# Mutating a minibinder against a winged helix DNA-binding domain protein

The target was a winged helix DNA-binding domain protein from Pseudomonadota, possibly represented here by a single domain.

Target sequence: MPLEIRPSQALRLWRQVHLDLVRDGESDLSARQTAILLTIYLELPPHTVRGLAAQLGVTKPVITRALDTMGKLGLVTRRRDETDRRNVVIQRTVAGALAVERLADRVVERAREIGAG

Starting binder, 69 residues: NIPELEREVRRLERKIRAEAAMFEEQMADPGVTEERGAGLRREAAITRRFLMEALGVVREELARARAAQ

Co-folded model of the target and the binder:
Amino acid sequence: MPLEIRPSQALRLWRQVHLDLVRDGESDLSARQTAILLTIYLELPPHTVRGLAAQLGVTKPVITRALDTMGKLGLVTRRRDETDRRNVVIQRTVAGALAVERLADRVVERAREIGAG
Amino acid sequence: NIPELEREVRRLERKIRAEAAMFEEQMADPGVTEERGAGLRREAAITRRFLMEALGVVREELARARAAQ
């Protein structure tokens, strides 16, 4: 089912969500970091540094730097693959799962407000 | 920590029930076409999986915290 929104509504939604993040003092993730986080939490595991790099069209060091930042914030953890120690597997955390869920709530709430007029 | 995790479990459980109720309400709309109904089922399944996975993460951490007590 496609979303039926006009460009002005899309920009208003985007703006309001970002204002909420700024006002709430939550983590200031880059667009790239946010995309990586959402990929980890919305798509089926396993998630690996190699897999994320390929999927997003960026290099492994770019992924690693983003995971360093998100790891410090408690949003993900990493461990080496038991079968291939060169392979880094990304794990979800309680804090990350709840952060993504709260973001979804924020987007839904602002979308409802825009739809209501 | 344990009380916080317990609160999050209950909140996620409530949210899963609320999403299921919303899905049922949407499907009960007499104007729902077959195409729209299929879309609603797909979105509900994705939403439920996401919430169940989040709940699983929290439940696992809660179990670990209780075992360490």

The site centred on a target helix bearing nonpolar V94, A97, L98 and V100 and acidic E101 and D105. It also included the target's helical Y41 and L42 and loop residues M1, L44, R92 and T93. The binder faced it with two helices.

All structures and outcomes came from computational prediction, not measurement. Each mutant was built on and compared with the template, the best design so far, and replaced it only by ranking higher.

## A to V at position 54

A54, on the binder's second helix, only grazed target A97. With valine there, the mutant ranked far higher and became the template. V54 packed against A97, suggesting that its two extra methyl groups filled a gap above that small target side chain.

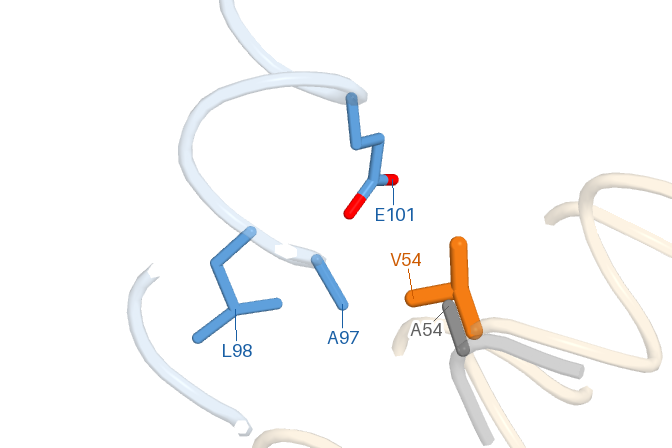
A to V at position 54, with the old side chain gray, the new one orange, and target A97, L98 and E101 blue. These views use one predicted model apiece and draw its polar contacts as dashes; the description keeps to bonds found in a majority of the models.

## E to H at position 8, E to G at position 53

Binder E8, on the first helix, lay against target L98, while E53, on the second, formed a salt bridge with target R92. The pair ranked far higher and was carried forward. H8 still met L98, and G53 hardly reached R92. Removing a charge beside leucine may have helped, but neither mutation could be credited alone.

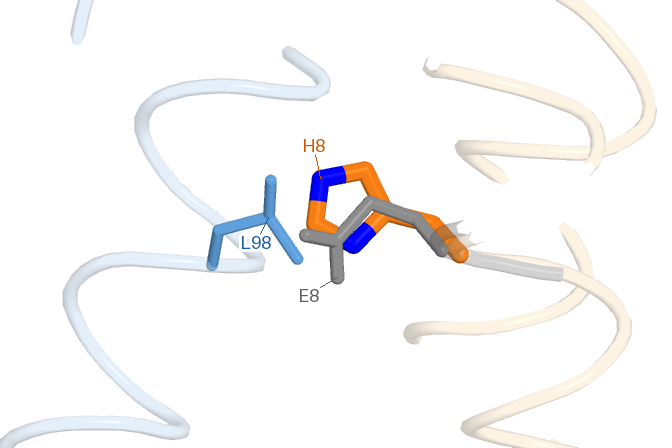
E to H at position 8, beside target L98.

## V to Y at position 54, V to M at position 57

Binder V54 rested on target A97, and V57, a helical turn away, touched target R92, T93, V94 and A97. This mutant ranked far lower. Y54 kept A97, but M57 lost it. Binder L5 also left target V94, and binder F50 left target V100 and E101, as though the bulkier side chains had propped the surfaces apart.

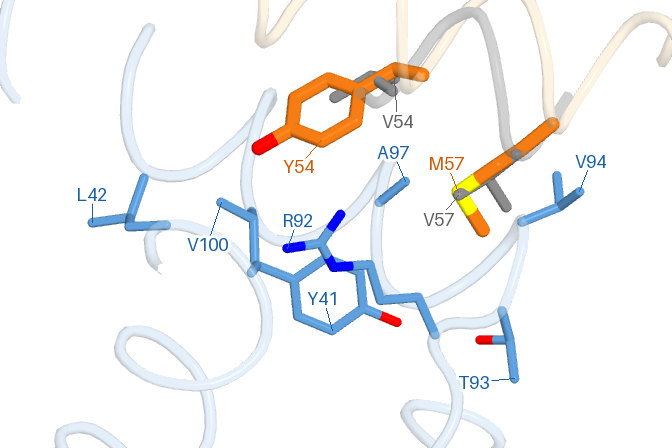
V to Y at position 54 and V to M at position 57, with target residues including R92, V94 and A97.

## H to I at position 8, L to A at position 12

Binder H8 contacted target L98, and L12, also on the first helix, brushed target E101. Replacing both gave a far lower rank. I8 retained L98, but A12 had no stable contact. Binder K15 gained packing on E101, while L5 lost target V94. Leucine may have helped position the helix despite its slight contact.

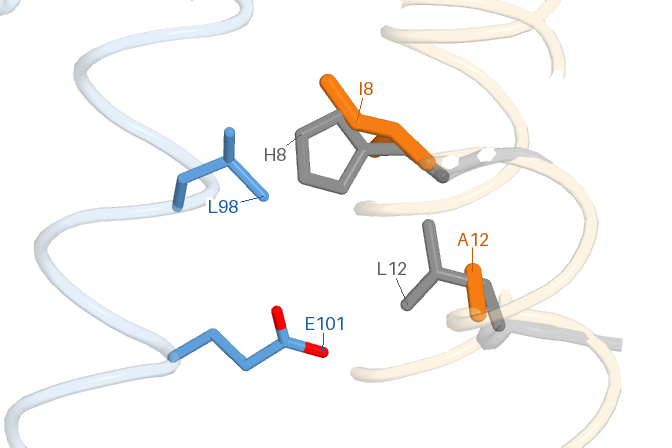
H to I at position 8 and L to A at position 12, near target L98 and E101.

## R to A at position 11, L to R at position 12

Binder R11 formed a salt bridge with target E101, which L12 only skimmed. The mutant ranked lower. A11 made no lasting contact, while R12 paired with E101 and packed against it and target L98. Binder K15 traded its E101 salt bridge for packing, so the relocated arginine apparently could not reproduce the original charge network.

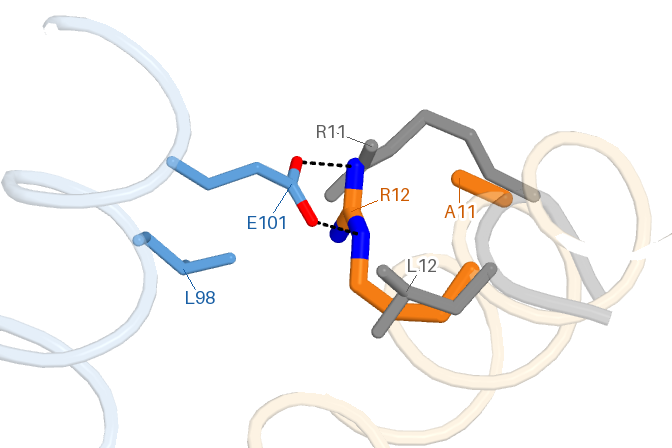
R to A at position 11 and L to R at position 12, with target L98 and E101.

## R to Y at position 7, I to R at position 46

Neither R7 on the binder's first helix nor I46 on its second touched the target consistently. The double mutant ranked higher and became the template. Y7 and R46 made no steady contact either, so the contacts left the gain unexplained.

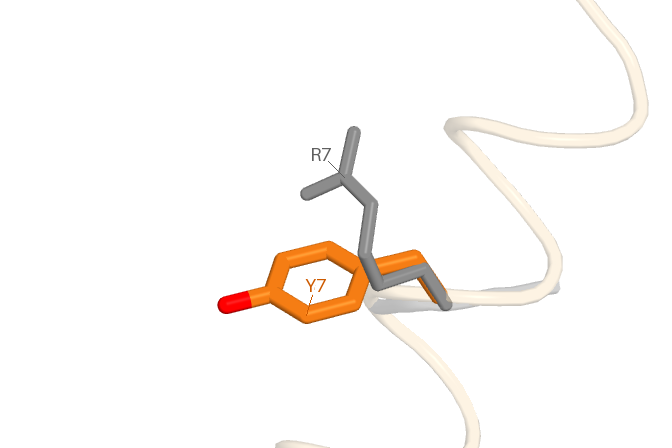
R to Y at position 7, with no target residue near enough to draw.

## K to Q at position 15, V to M at position 57

Binder K15 formed salt bridges with target E101 and D105, and V57 sat against target R92, T93, V94 and A97. The result ranked far lower. Q15 hydrogen-bonded to both acids, and M57 kept valine's partners. Binder R11, L12 and V58 gained contacts, but L5 lost target V94. Losing the positive charge was a plausible cost, though methionine's bulk may have contributed.

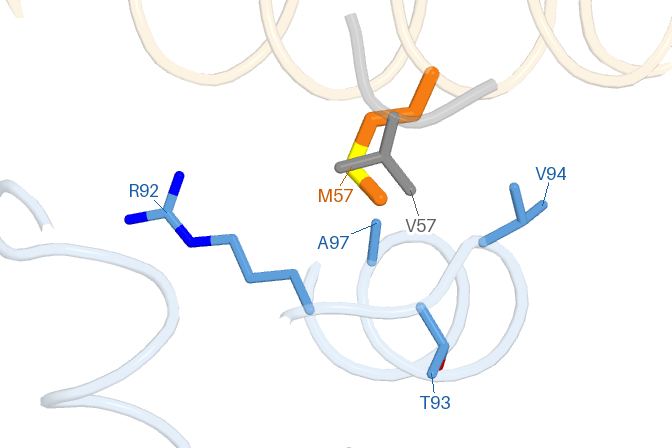
V to M at position 57, among target R92, T93, V94 and A97.

## L to M at position 5, L to N at position 12

Binder L5 leaned on target V94, and L12 lightly touched target E101. Together the mutations ranked lower. M5 and N12 preserved those contacts, and others appeared, including a salt bridge from binder R11 to target D105. The contacts offered no clear reason for the drop.

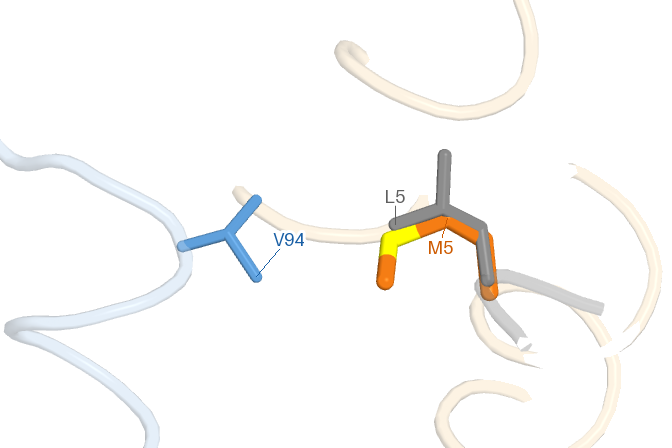
L to M at position 5, next to target V94.

## H to E at position 8, V to I at position 57

Binder H8 lay on target L98, and V57 spanned target R92, T93, V94 and A97. This combination ranked lower than the template. E8 still touched L98, while I57 lost T93. Either the returning negative charge or isoleucine's extra carbon could have been responsible.

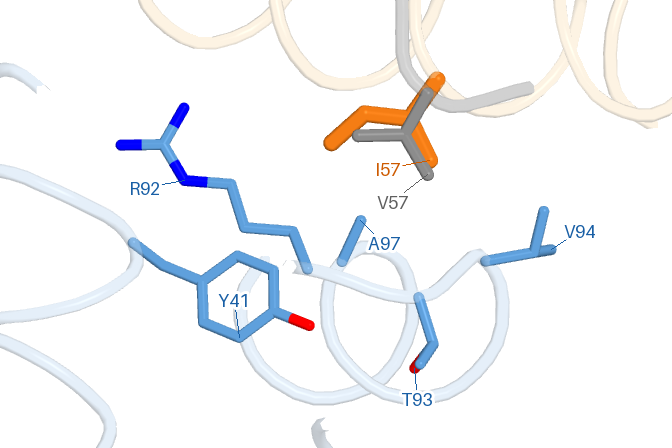
V to I at position 57, with target Y41, R92, T93, V94 and A97.

## R to E at position 36

R36, on the binder's second helix, packed against target M1. Reversing its charge left the rank about level, and the template stood. E36 also packed against M1, suggesting that charge mattered little there.

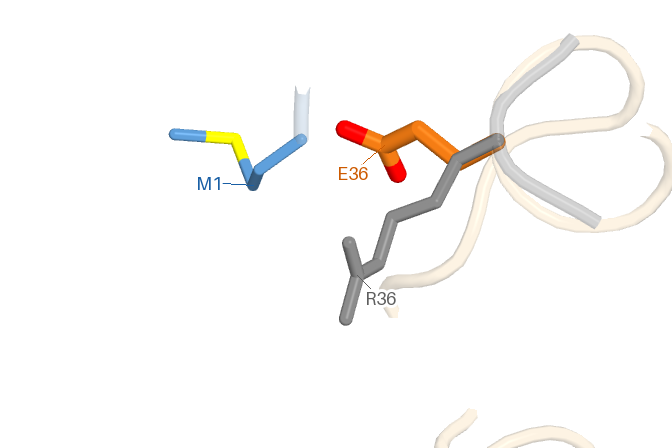
R to E at position 36, beside target M1.

## R to E at position 11

Binder R11 was paired with the carboxylate of target E101. The glutamate mutant ranked far lower. E11 had no stable target contact, although binder V54 gained one with E101. The likely cause was the loss of a salt bridge, compounded by placing a negative charge near an acidic patch.

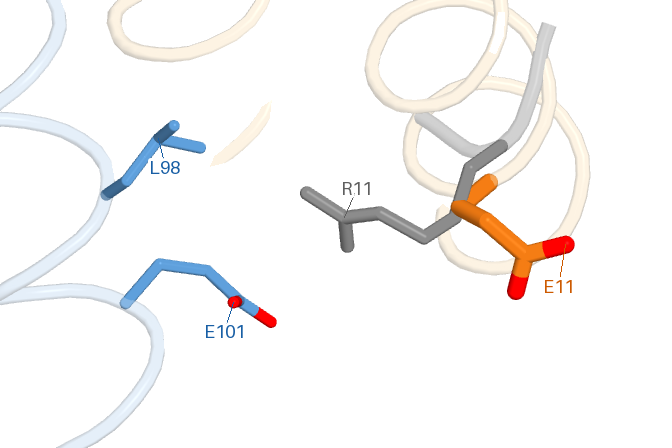
R to E at position 11, with target L98 and E101.

## L to H at position 12, V to H at position 57

Binder L12 just reached target E101, while V57 nestled against target R92, T93, V94 and A97. With histidine at both, the design ranked far lower. H12 packed against E101 and hydrogen-bonded to it, but H57 kept only R92, and binder L5 lost V94. The polar ring probably fitted poorly where valine had sat.

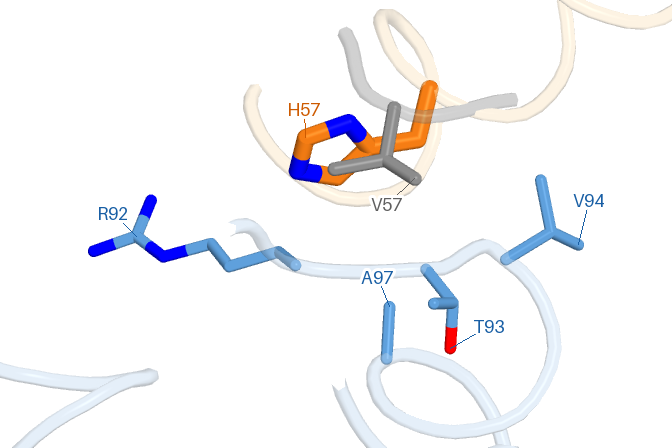
V to H at position 57, near target R92, T93, V94 and A97.

## L to D at position 12, F to I at position 50

Binder L12 grazed target E101, and F50, on the second helix, covered target L42, V100 and E101. The mutant ranked far lower. D12 put a negative charge close to E101, and I50 reached only L42. Both repulsion and the loss of the broad aromatic ring were plausible causes.

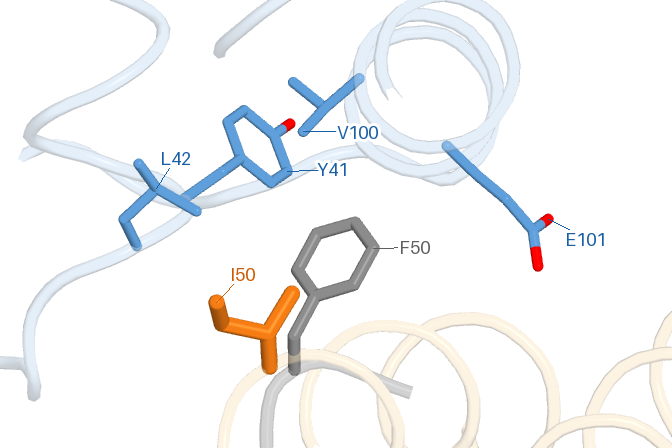
F to I at position 50, with target Y41, L42, V100 and E101.

## R to K at position 36

Binder R36 rested against target M1. Lysine ranked about the same and was not adopted. K36 scarcely touched M1, so this contact appeared to contribute little, consistent with the glutamate mutant.

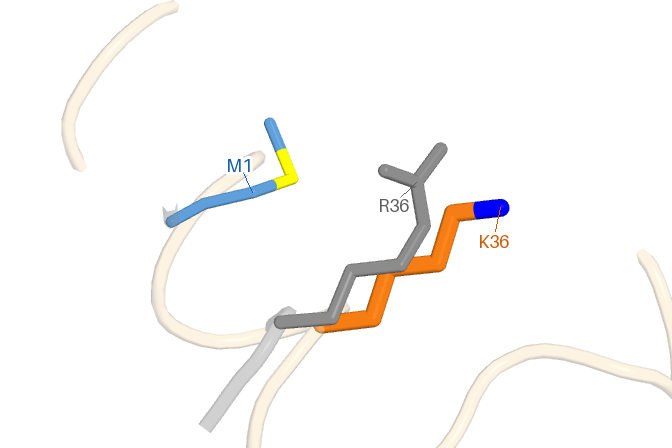
R to K at position 36, near target M1.

## R to Y at position 36, V to F at position 54

Binder R36 touched target M1, and V54 touched target A97. The aromatic pair ranked lower. Y36 kept M1, while F54 spread over target A97, V100 and E101, and binder F50 lost the latter two. As with Y54, a large ring seemed to displace F50.

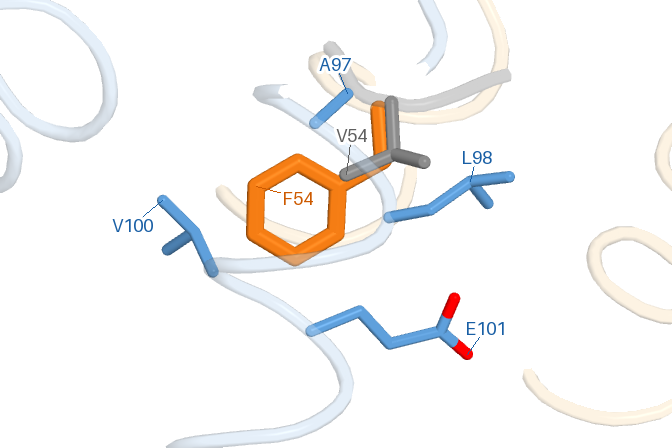
V to F at position 54, with target A97, L98, V100 and E101.

## V to A at positions 54 and 57

Both binder valines contacted target A97, and V57 also met target R92, T93 and V94. Shortening them gave a far lower rank. A54 only brushed A97, A57 only brushed V94, and binder L5 lost V94. Alanine was probably too small to fill this part of the interface.

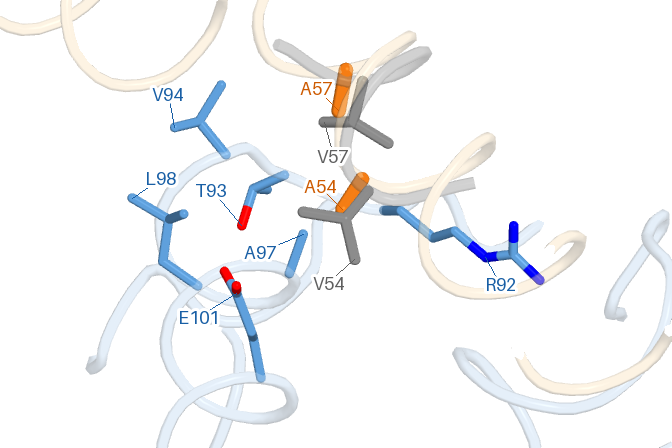
V to A at positions 54 and 57, with target residues including R92, T93, V94 and A97.

## K to N at position 15

Binder K15 bridged target E101 and D105. This single mutation ranked far lower. N15 made only glancing contact with E101, suggesting that a short, neutral amide could not replace lysine's reach and charge.

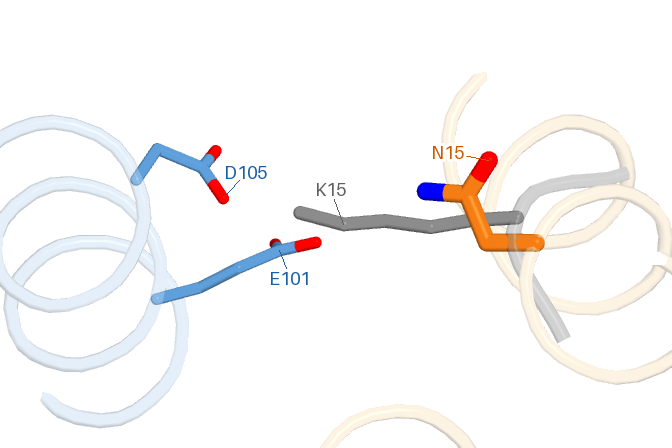
K to N at position 15, beside target E101 and D105.

## The final design

The best design was the template established by R to Y at position 7 and I to R at position 46. It also carried H8, G53 and V54, ranked far higher than the start, and had a confidently predicted interface.

Final sequence: NIPELEYHVRRLERKIRAEAAMFEEQMADPGVTEERGAGLRREAARTRRFLMGVLGVVREELARARAAQ

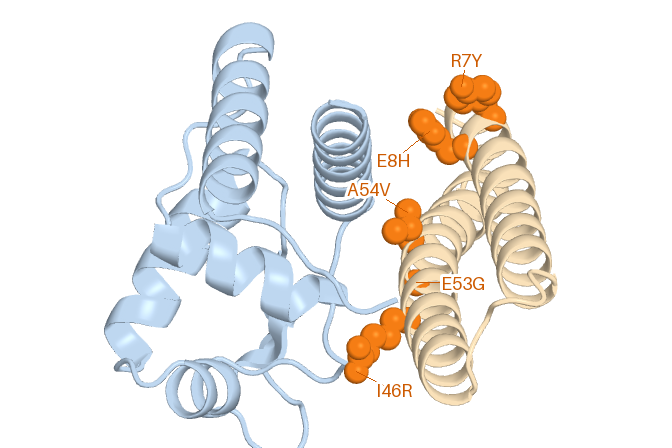
The whole final complex, with the target pale blue, the binder pale orange, and side chains that differ from the start as orange spheres.

## What the target wanted from a binder

The predictions favored compact nonpolar side chains on the binder's second helix: valine at 54 over target A97, and valine at 57 against target R92, T93, V94 and A97. Every mutant that replaced either with something smaller or larger ranked lower, although position 57 was never changed alone. Beside them, binder F50 covered target L42, V100 and E101, and rings at 54 appeared to crowd it.

On the first helix, the predictions favored long, positive side chains, R11 facing target E101 and K15 facing both E101 and D105. An acid at 11 or a neutral amide at 15 was best avoided. Binder L5 on target V94, H8 on target L98, and L12 seemed worth keeping, on the evidence of paired mutations only, whereas position 36 tolerated either charge. Extra contacts elsewhere did not rescue mutants that disturbed the valine packing or the salt bridges to the acidic patch.